The target is a bacterial transcriptional activator domain-containing protein, possibly just one domain of it, from an unclassified Paenibacillus.

Target sequence: MTKAVNTYQRIVELHPYHEPGYLALMEFYNRLGELSFVQEQNEKLRSLLWQDLKLTPSPKVERWYANWKRLYT

The site spans two stretches of the target. One runs from I11 to L23 and includes the H15–H18 loop, and the other runs from L49 to K60 and includes the L55–S58 loop. The binder is an antibody Fv.

Starting design: VH: EVQLVESGGGLVQPGGSLRLSCAASEFTFSNYIMSWVRQAPGKGLEWVSVIYGERNTDYADSVKGRFTISRDNSKNTLYLQMNSLRAEDTGVYYCARNHHEQFDYWGQGTLVTVSS VL: DIQMTQSPSSLSASVGDRVTITCQASQDISDFLNWYQQKPGKAPKLLIFDASTLVTGVPSRFSASGSGTDFTFTISSLQPEDIATYYCHQYALYPITFGQGTRLEIK

Predicted structure:
Amino acid sequence: MTKAVNTYQRIVELHPYHEPGYLALMEFYNRLGELSFVQEQNEKLRSLLWQDLKLTPSPKVERWYANWKRLYT
Amino acid sequence: EVQLVESGGGLVQPGGSLRLSCAASEFTFSNYIMSWVRQAPGKGLEWVSVIYGERNTDYADSVKGRFTISRDNSKNTLYLQMNSLRAEDTGVYYCARNHHEQFDYWGQGTLVTVSS
Amino acid sequence: DIQMTQSPSSLSASVGDRVTITCQASQDISDFLNWYQQKPGKAPKLLIFDASTLVTGVPSRFSASGSGTDFTFTISSLQPEDIATYYCHQYALYPITFGQGTRLEIK
């Protein structure tokens, strides 16, 4: 894991609904080739937003993940 | 329409305490992240604190250890307990609803004056 | 902390003028930036989110663009009701921060 990934992991621990933090993690994991971790972050964010706030991720996060998924499926 | 109404502001001496309230209506309060944002007289906006659920909170460094944000979802009310007040805490305190990190609705604010 | 610097701090313009305000972030914030209008004695009002998306109902004379560190807010034809202070707001990292504001007046 790079030092940047550890930093963003701490950020989402402190701010569990902070979508830019999750997006940064997904982008870093993608650059590292850790594709299962990209999916895991998206699923974690979606679950927390829905369970606690009855929200789906913002259109920005949804578009990023949809584009990412097209490239790897 | 979403409404947010702050109360509890006033004049207080340095070192004193105040408790601000924000009454929320016309939306499901428990589903929203809430923040306090303040504005010193003639100055810009400064984020003060955020509360996500009942216990996930964060604060600006200038108020950490002195201010406590809390909420009572059964009363649709957001609170800010302000202790050890300083002159630089003087300003209008706004309650703001957070939707995807956008402050989409704001109250009218309540004035806090910290002066001898 | 991410500092947001607005330019200019104040601006005088005539009705019908094109008005441009800039906001610069101290580090890359992608497009995690919002713009607010605050009229005298009132609470701020969200106009634009995610750098360029207008809130529904905001007049089309308002627009914005930018990504990374440099952001621009434009009023294409200034109206009398646009007298206000305008703030940018980054939400890329906590603590979230605002620019110092740009006060807009009519000549």

Numbering is sequential along each chain. Binder residues are marked VH or VL, and unmarked residues are the target's. All structures and effects on binding are computed, and none has been tested experimentally. Each mutant is built on and compared with the reference, the best design so far, which is initially the starting design.

The first mutant combines VH Y32->K and VL Y94->L. VH Y32 grazes L53, and VL Y94 lies against H15 and H18. With these changes, the complex is predicted to be about as stable as before, so the reference stays. The lysine finds no steady contact, while the leucine keeps both histidines. This suggests that a nonpolar side chain can cover them without an aromatic ring.

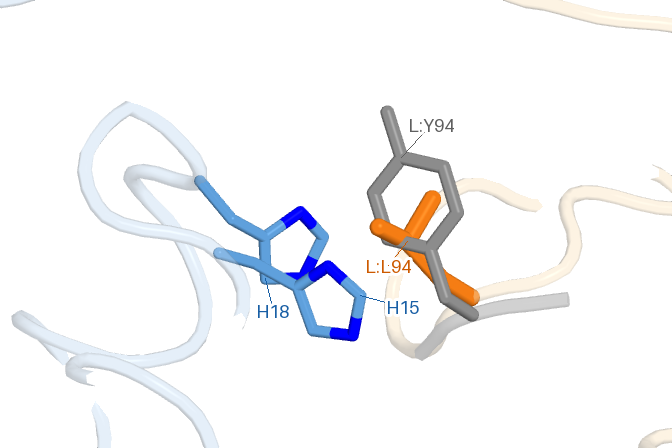
VL Y94->L beside H15 and H18, with the old side chain gray, the new one orange and target residues blue. In every panel, a dashed line is a polar contact in that particular model; the discussion ignores those that don't recur across predictions.

The next mutant carries VH N56->Y, VH D58->N and VH H100->F. VH N56 brushes P16 and Y17, and VH D58 hydrogen-bonds to H15. VH H100 hydrogen-bonds to E19 and rests on L55, P57 and S58. If these changes are made, the binder is expected to bind better, and this mutant becomes the reference. VH Y56 takes over the bond to H15 and leans on Y17, leaving VH N58 only a light contact. VH F100 gives up the bond to E19 but still lies against it, and reaches L49. Burying more nonpolar surface may outweigh the lost bond, although the three changes cannot be credited separately.

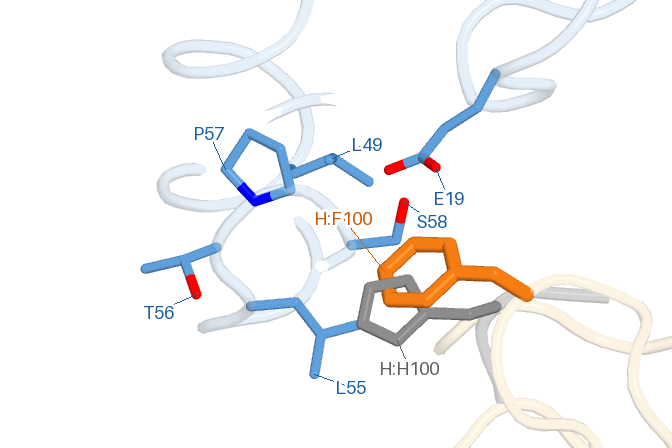
VH H100->F among E19, L49 and the L55–S58 loop.

VH Y32->P is paired with VH H99->Y. VH Y32 has no steady contact in this reference, and VH H99 just reaches P59. One would expect this mutant to bind far more tightly, and it becomes the reference. The proline settles against L53 and L55, while the tyrosine lightly meets S58 and P59. VH Y56 adds P16 and a hydrogen bond to the L14 backbone, though salt bridges from VH R55 to D52 and VL D50 to K60 disappear. A compact, rigid proline plausibly suits the two leucines, but the gain belongs to the pair.

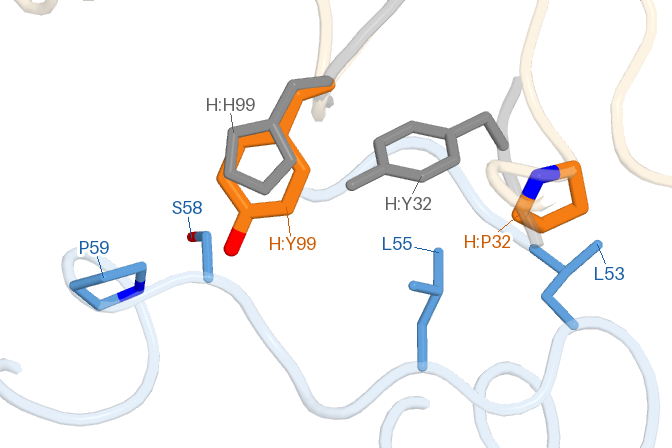
VH Y32->P and VH H99->Y near L53, L55, S58 and P59, with the old binder laid onto the new pose.

Another mutant makes VH Y52->F, VL Y91->S and VL Y94->K. VH Y52 contacts Y17 and L53, VL Y91 covers P20 and makes a backbone hydrogen bond to H18, and VL Y94 meets H15 and H18. Should these be adopted, the target is predicted to be held far more weakly, so they are dropped. The model gives no reliable binding pose, and thus no contacts to explain the result. Uncovering P20 or placing a positive charge beside the histidines could contribute.

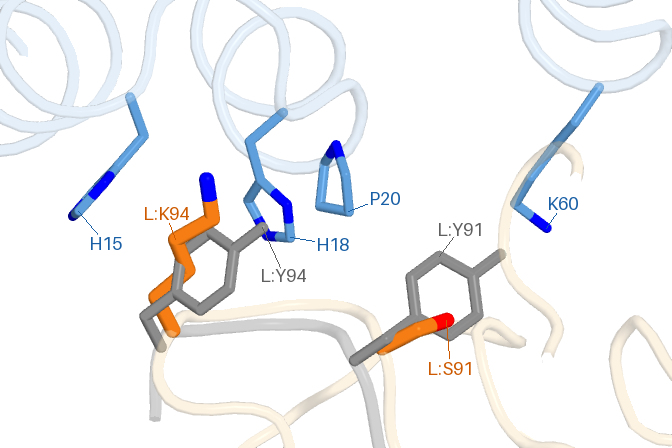
VL Y94->K and VL Y91->S near H15, H18, P20 and K60, with the mutant laid onto the earlier design's pose.

VH I33->F, VH E101->D and VL F32->L come together. VH I33 rests on L55, VH E101 skims H18, and VL F32 spans P20, L23 and K60. Changed this way, the binder is expected to bind far less strongly, and the reference stands. Again the complex cannot be modeled with confidence. Two nonpolar contacts are reshaped at once, and the cause remains open.

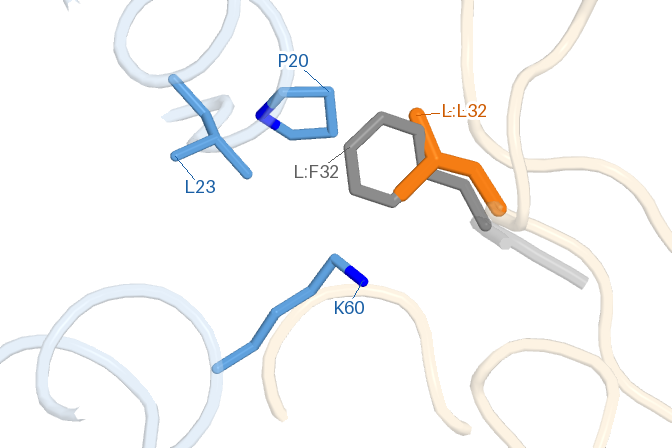
VL F32->L beside P20, L23 and K60.

The following mutant has VH Y56->I, VH N98->S and VH F100->H. VH Y56 hydrogen-bonds to L14 and H15 and lies along H15 to Y17. VH N98 has no steady contact, and VH F100 touches E19, L49, L55, P57 and S58. The predicted effect on binding is a large decrease, and the changes are discarded. The isoleucine retains only Y17, and the serine stays clear of the target. The histidine regains its bond to E19 but loses both leucines, which probably favor a less polar ring.

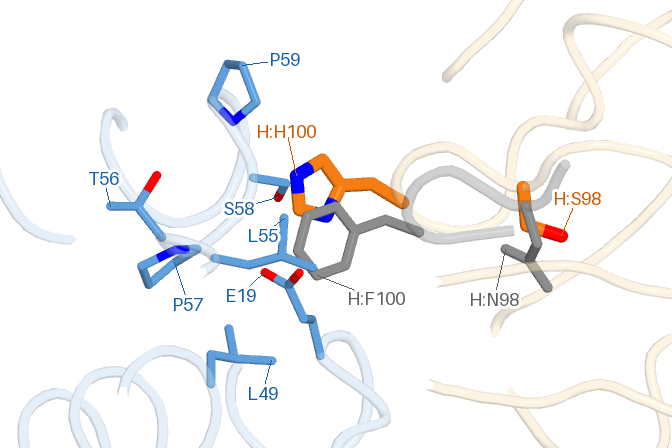
VH F100->H and VH N98->S near E19, L49 and L55 through P59.

VH I33->W and VH F100->Y both enlarge residues that touch L55, the second of which also reaches L49. With both in place, the modeled complex is far less stable, so neither is kept. The tryptophan still meets L55. The tyrosine hydrogen-bonds to the T56 backbone but loses L49 and L55. Its hydroxyl may draw the ring away from the leucines, or the tryptophan may crowd the area.

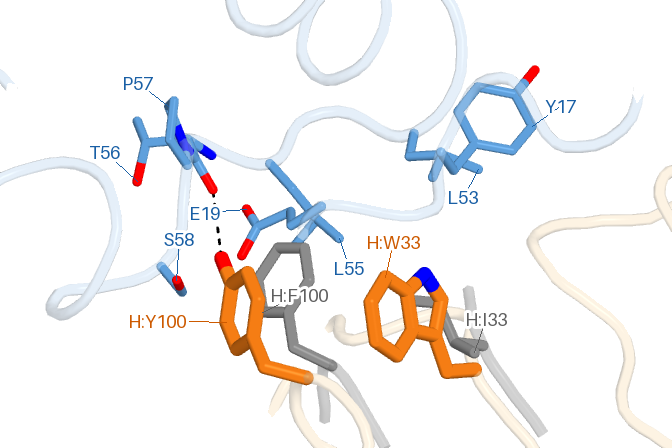
VH F100->Y and VH I33->W near Y17, E19, L53 and the L55–S58 loop.

VH I33->G is combined with VL A92->I. VH I33 contacts L55, while VL A92 only grazes H18 and P20. If these changes are made, the binder is predicted to bind worse, and the reference holds. The isoleucine makes a backbone hydrogen bond to H18, but the glycine has no steady contact. VH P32 also loses L53, and the bonds from VH Y56 to L14 and VH N58 to H15 vanish. Removing the side chain at VH 33 may loosen the neighboring VH contacts.

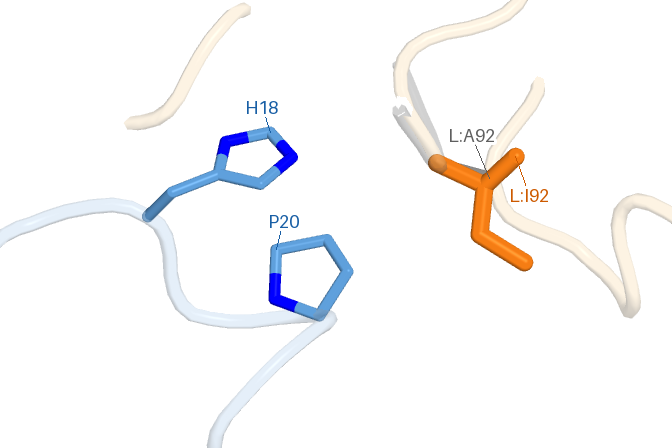
VL A92->I beside H18 and P20.

VH F103->L and VL V55->Q alter two residues with no steady target contact. One would expect this mutant to bind more tightly, and it becomes the reference. Neither new residue makes a steady contact, so the interface does not explain the gain. An indirect effect on loop shape or on how VH and VL fit together is possible.

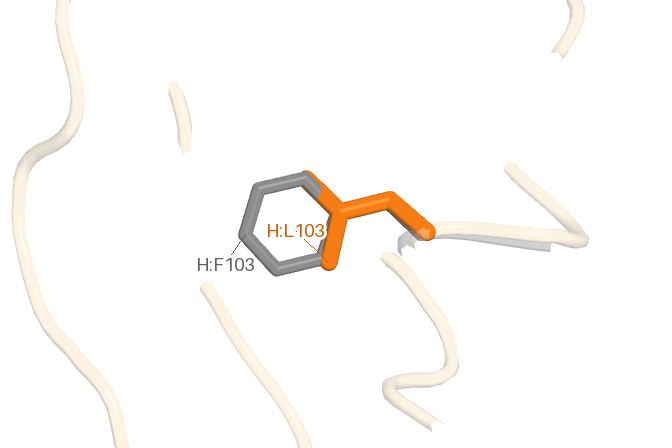
VH F103->L, with no target residue close enough to be drawn.

The next pair is VH I33->F, at the contact with L55, and VL Y94->F, at the contact with H15 and H18. Should they be adopted, the target is expected to be held more weakly, so the reference is unchanged. VL F94 keeps both histidines. VH F33 keeps L55 and adds L53, but VH Y52 loses L53. The larger ring may simply displace a neighbor, though the missing hydroxyl at VL 94 could matter too.

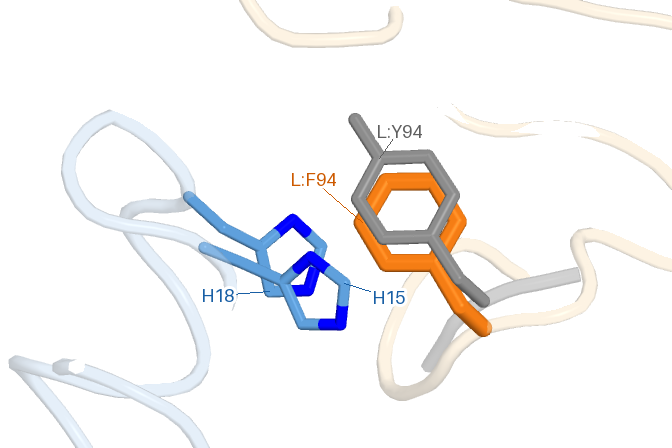
VL Y94->F beside H15 and H18.

VH P32->V, VH G53->S and VL F32->L are made together. VH P32 sits against L53 and L55, VH G53 brushes L53, and VL F32 covers P20, L23 and K60. This binder is predicted to bind far less strongly and is set aside. The valine has no steady contact, the serine only skims Y17 and L53, and the leucine misses L23. VH I33 and VH F100 both lose L55, which suggests that the proline helps position the binder around that leucine.

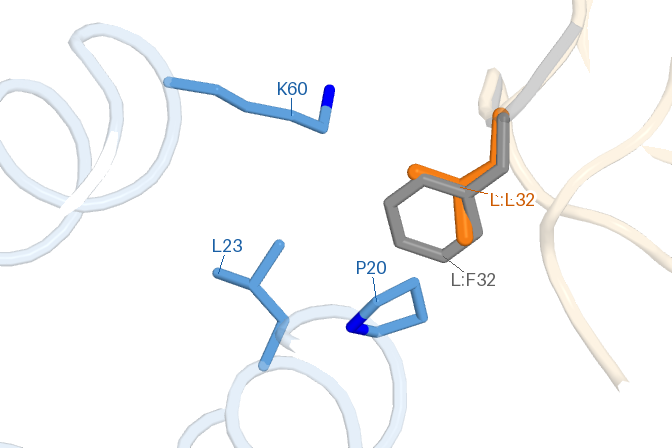
VL F32->L with P20, L23 and K60.

Another mutant joins VL F32->L with VL D50->H. Both original residues touch K60, and the phenylalanine also meets P20 and L23. The computed effect is a large decrease in binding, so the reference remains. Both replacements still touch K60, but L23 is lost again and VH F100 slips off P57. Leucine seems too small to span this patch, and removing a negative charge near K60 may add to the cost.

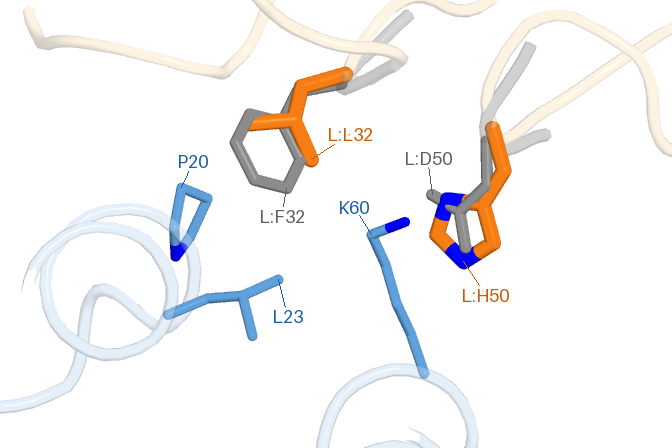
VL F32->L and VL D50->H near P20, L23 and K60.

VH E54->D and VL I96->T replace residues that make no steady contact with the target. With these changes, the complex is expected to be about as stable as before, and they are not carried forward. Neither new residue engages the target. VH R55 gains contacts with Y17 and D52 while VH Y56 loses its bond to L14, shifts that may offset each other.

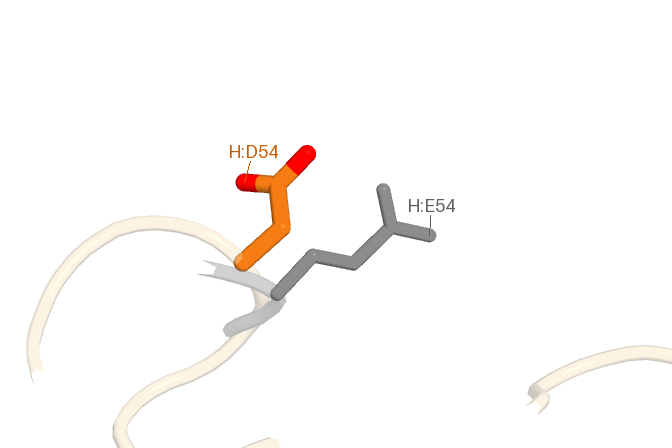
VH E54->D, with no target residue near enough to be drawn.

VH Y56->N and VH F100->H restore two starting residues. The tyrosine contacts L14 through Y17, and the phenylalanine lies among E19, L49, L55, P57 and S58. If both are reverted, the binder is predicted to bind worse, so the reference stays. The asparagine keeps only Y17, and the histidine again trades L49 and L55 for a bond to E19. This supports the value of the two original rings as a pair, without showing which matters more.

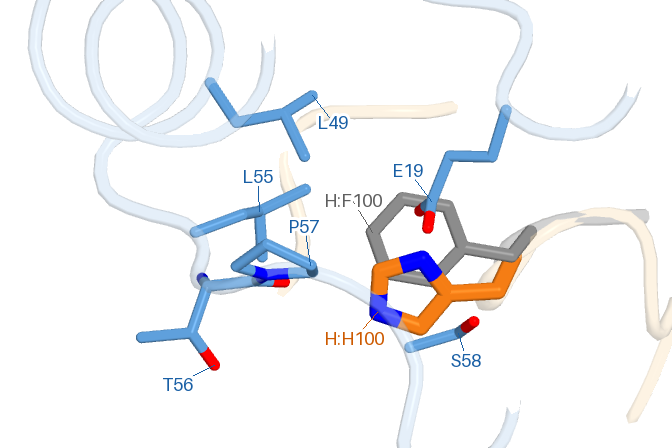
VH F100->H among E19, L49 and the L55–S58 loop.

VL D50->N and VL Y94->R change the residues lying against K60 and against H15 and H18, respectively. One would expect this mutant to bind far more weakly, and it is not kept. No dependable pose emerges. As with the earlier lysine, a positive charge may sit poorly beside the histidines, but the loss of the acid near K60 is another candidate.

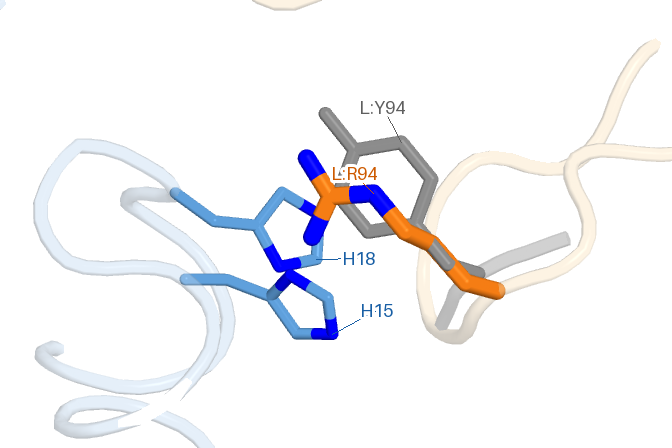
VL Y94->R near H15 and H18, with the mutant laid onto the earlier design's pose.

VL F32->E, VL D50->Y and VL L93->W are tried together. VL F32 covers P20, L23 and K60, VL D50 touches K60, and VL L93 grazes I11 and H18. Should these be adopted, the target is predicted to be held far more weakly, and the reference stands. The glutamate forms a salt bridge with K60, the tyrosine lies against K60, and the tryptophan reaches Y8 and I11. However, L23 is lost and VL Y91 leaves P20. The new contacts apparently cannot make up for the reduced nonpolar cover.

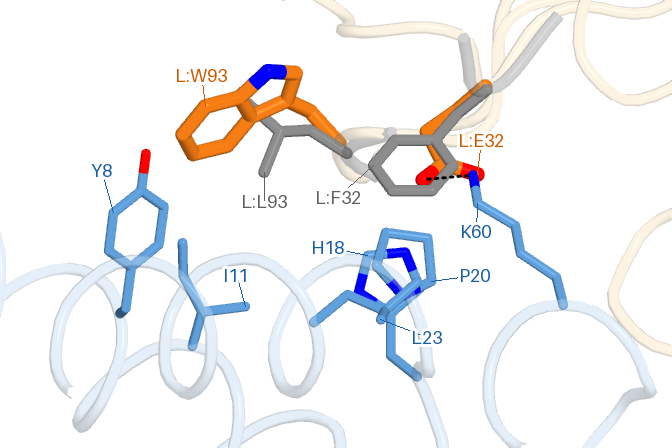
VL F32->E and VL L93->W near Y8, I11, H18, P20, L23 and K60.

The best design overall is the reference reached with VH F103->L and VL V55->Q, which also carries VH Y32->P, VH N56->Y, VH D58->N, VH H99->Y and VH H100->F. Its interface is modeled with confidence, and it is predicted to bind far better than the starting design.

Final design: VH: EVQLVESGGGLVQPGGSLRLSCAASEFTFSNPIMSWVRQAPGKGLEWVSVIYGERYTNYADSVKGRFTISRDNSKNTLYLQMNSLRAEDTGVYYCARNYFEQLDYWGQGTLVTVSS VL: DIQMTQSPSSLSASVGDRVTITCQASQDISDFLNWYQQKPGKAPKLLIFDASTLQTGVPSRFSASGSGTDFTFTISSLQPEDIATYYCHQYALYPITFGQGTRLEIK

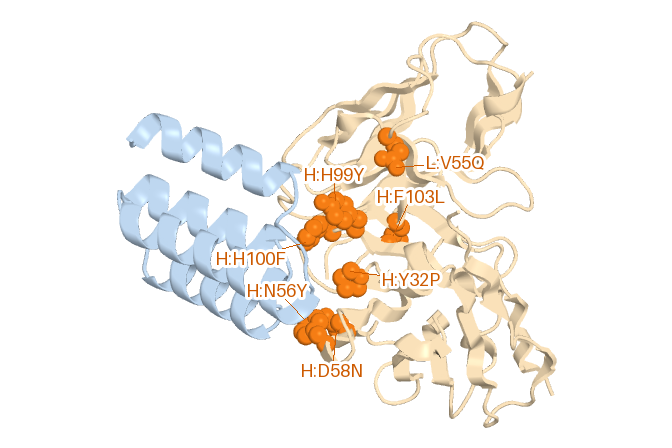
The whole final complex, with the target pale blue, the binder pale orange and side chains that differ from the start as orange spheres.

Because the changes came in groups, this target's preferences are inferences. The predictions favor close nonpolar contact with L49, L53 and L55, from phenylalanine at VH 100, proline at VH 32 and isoleucine at VH 33, with tyrosine at VH 99 beside P59. Along L14 to H18 they favor tyrosine at VH 56, which offers both a ring and hydrogen bonds, supported by VH Y52 and an uncharged residue such as tyrosine or leucine at VL 94. Around P20, L23 and K60 they favor the rings of VL F32 and VL Y91, with VL D31 and VL D50 kept acidic near the lysine. They disfavor bulky rings or glycine at VH 33, positive charge at VL 94, and giving up nonpolar contact at VH 100 or VL 32 for a single hydrogen bond or salt bridge.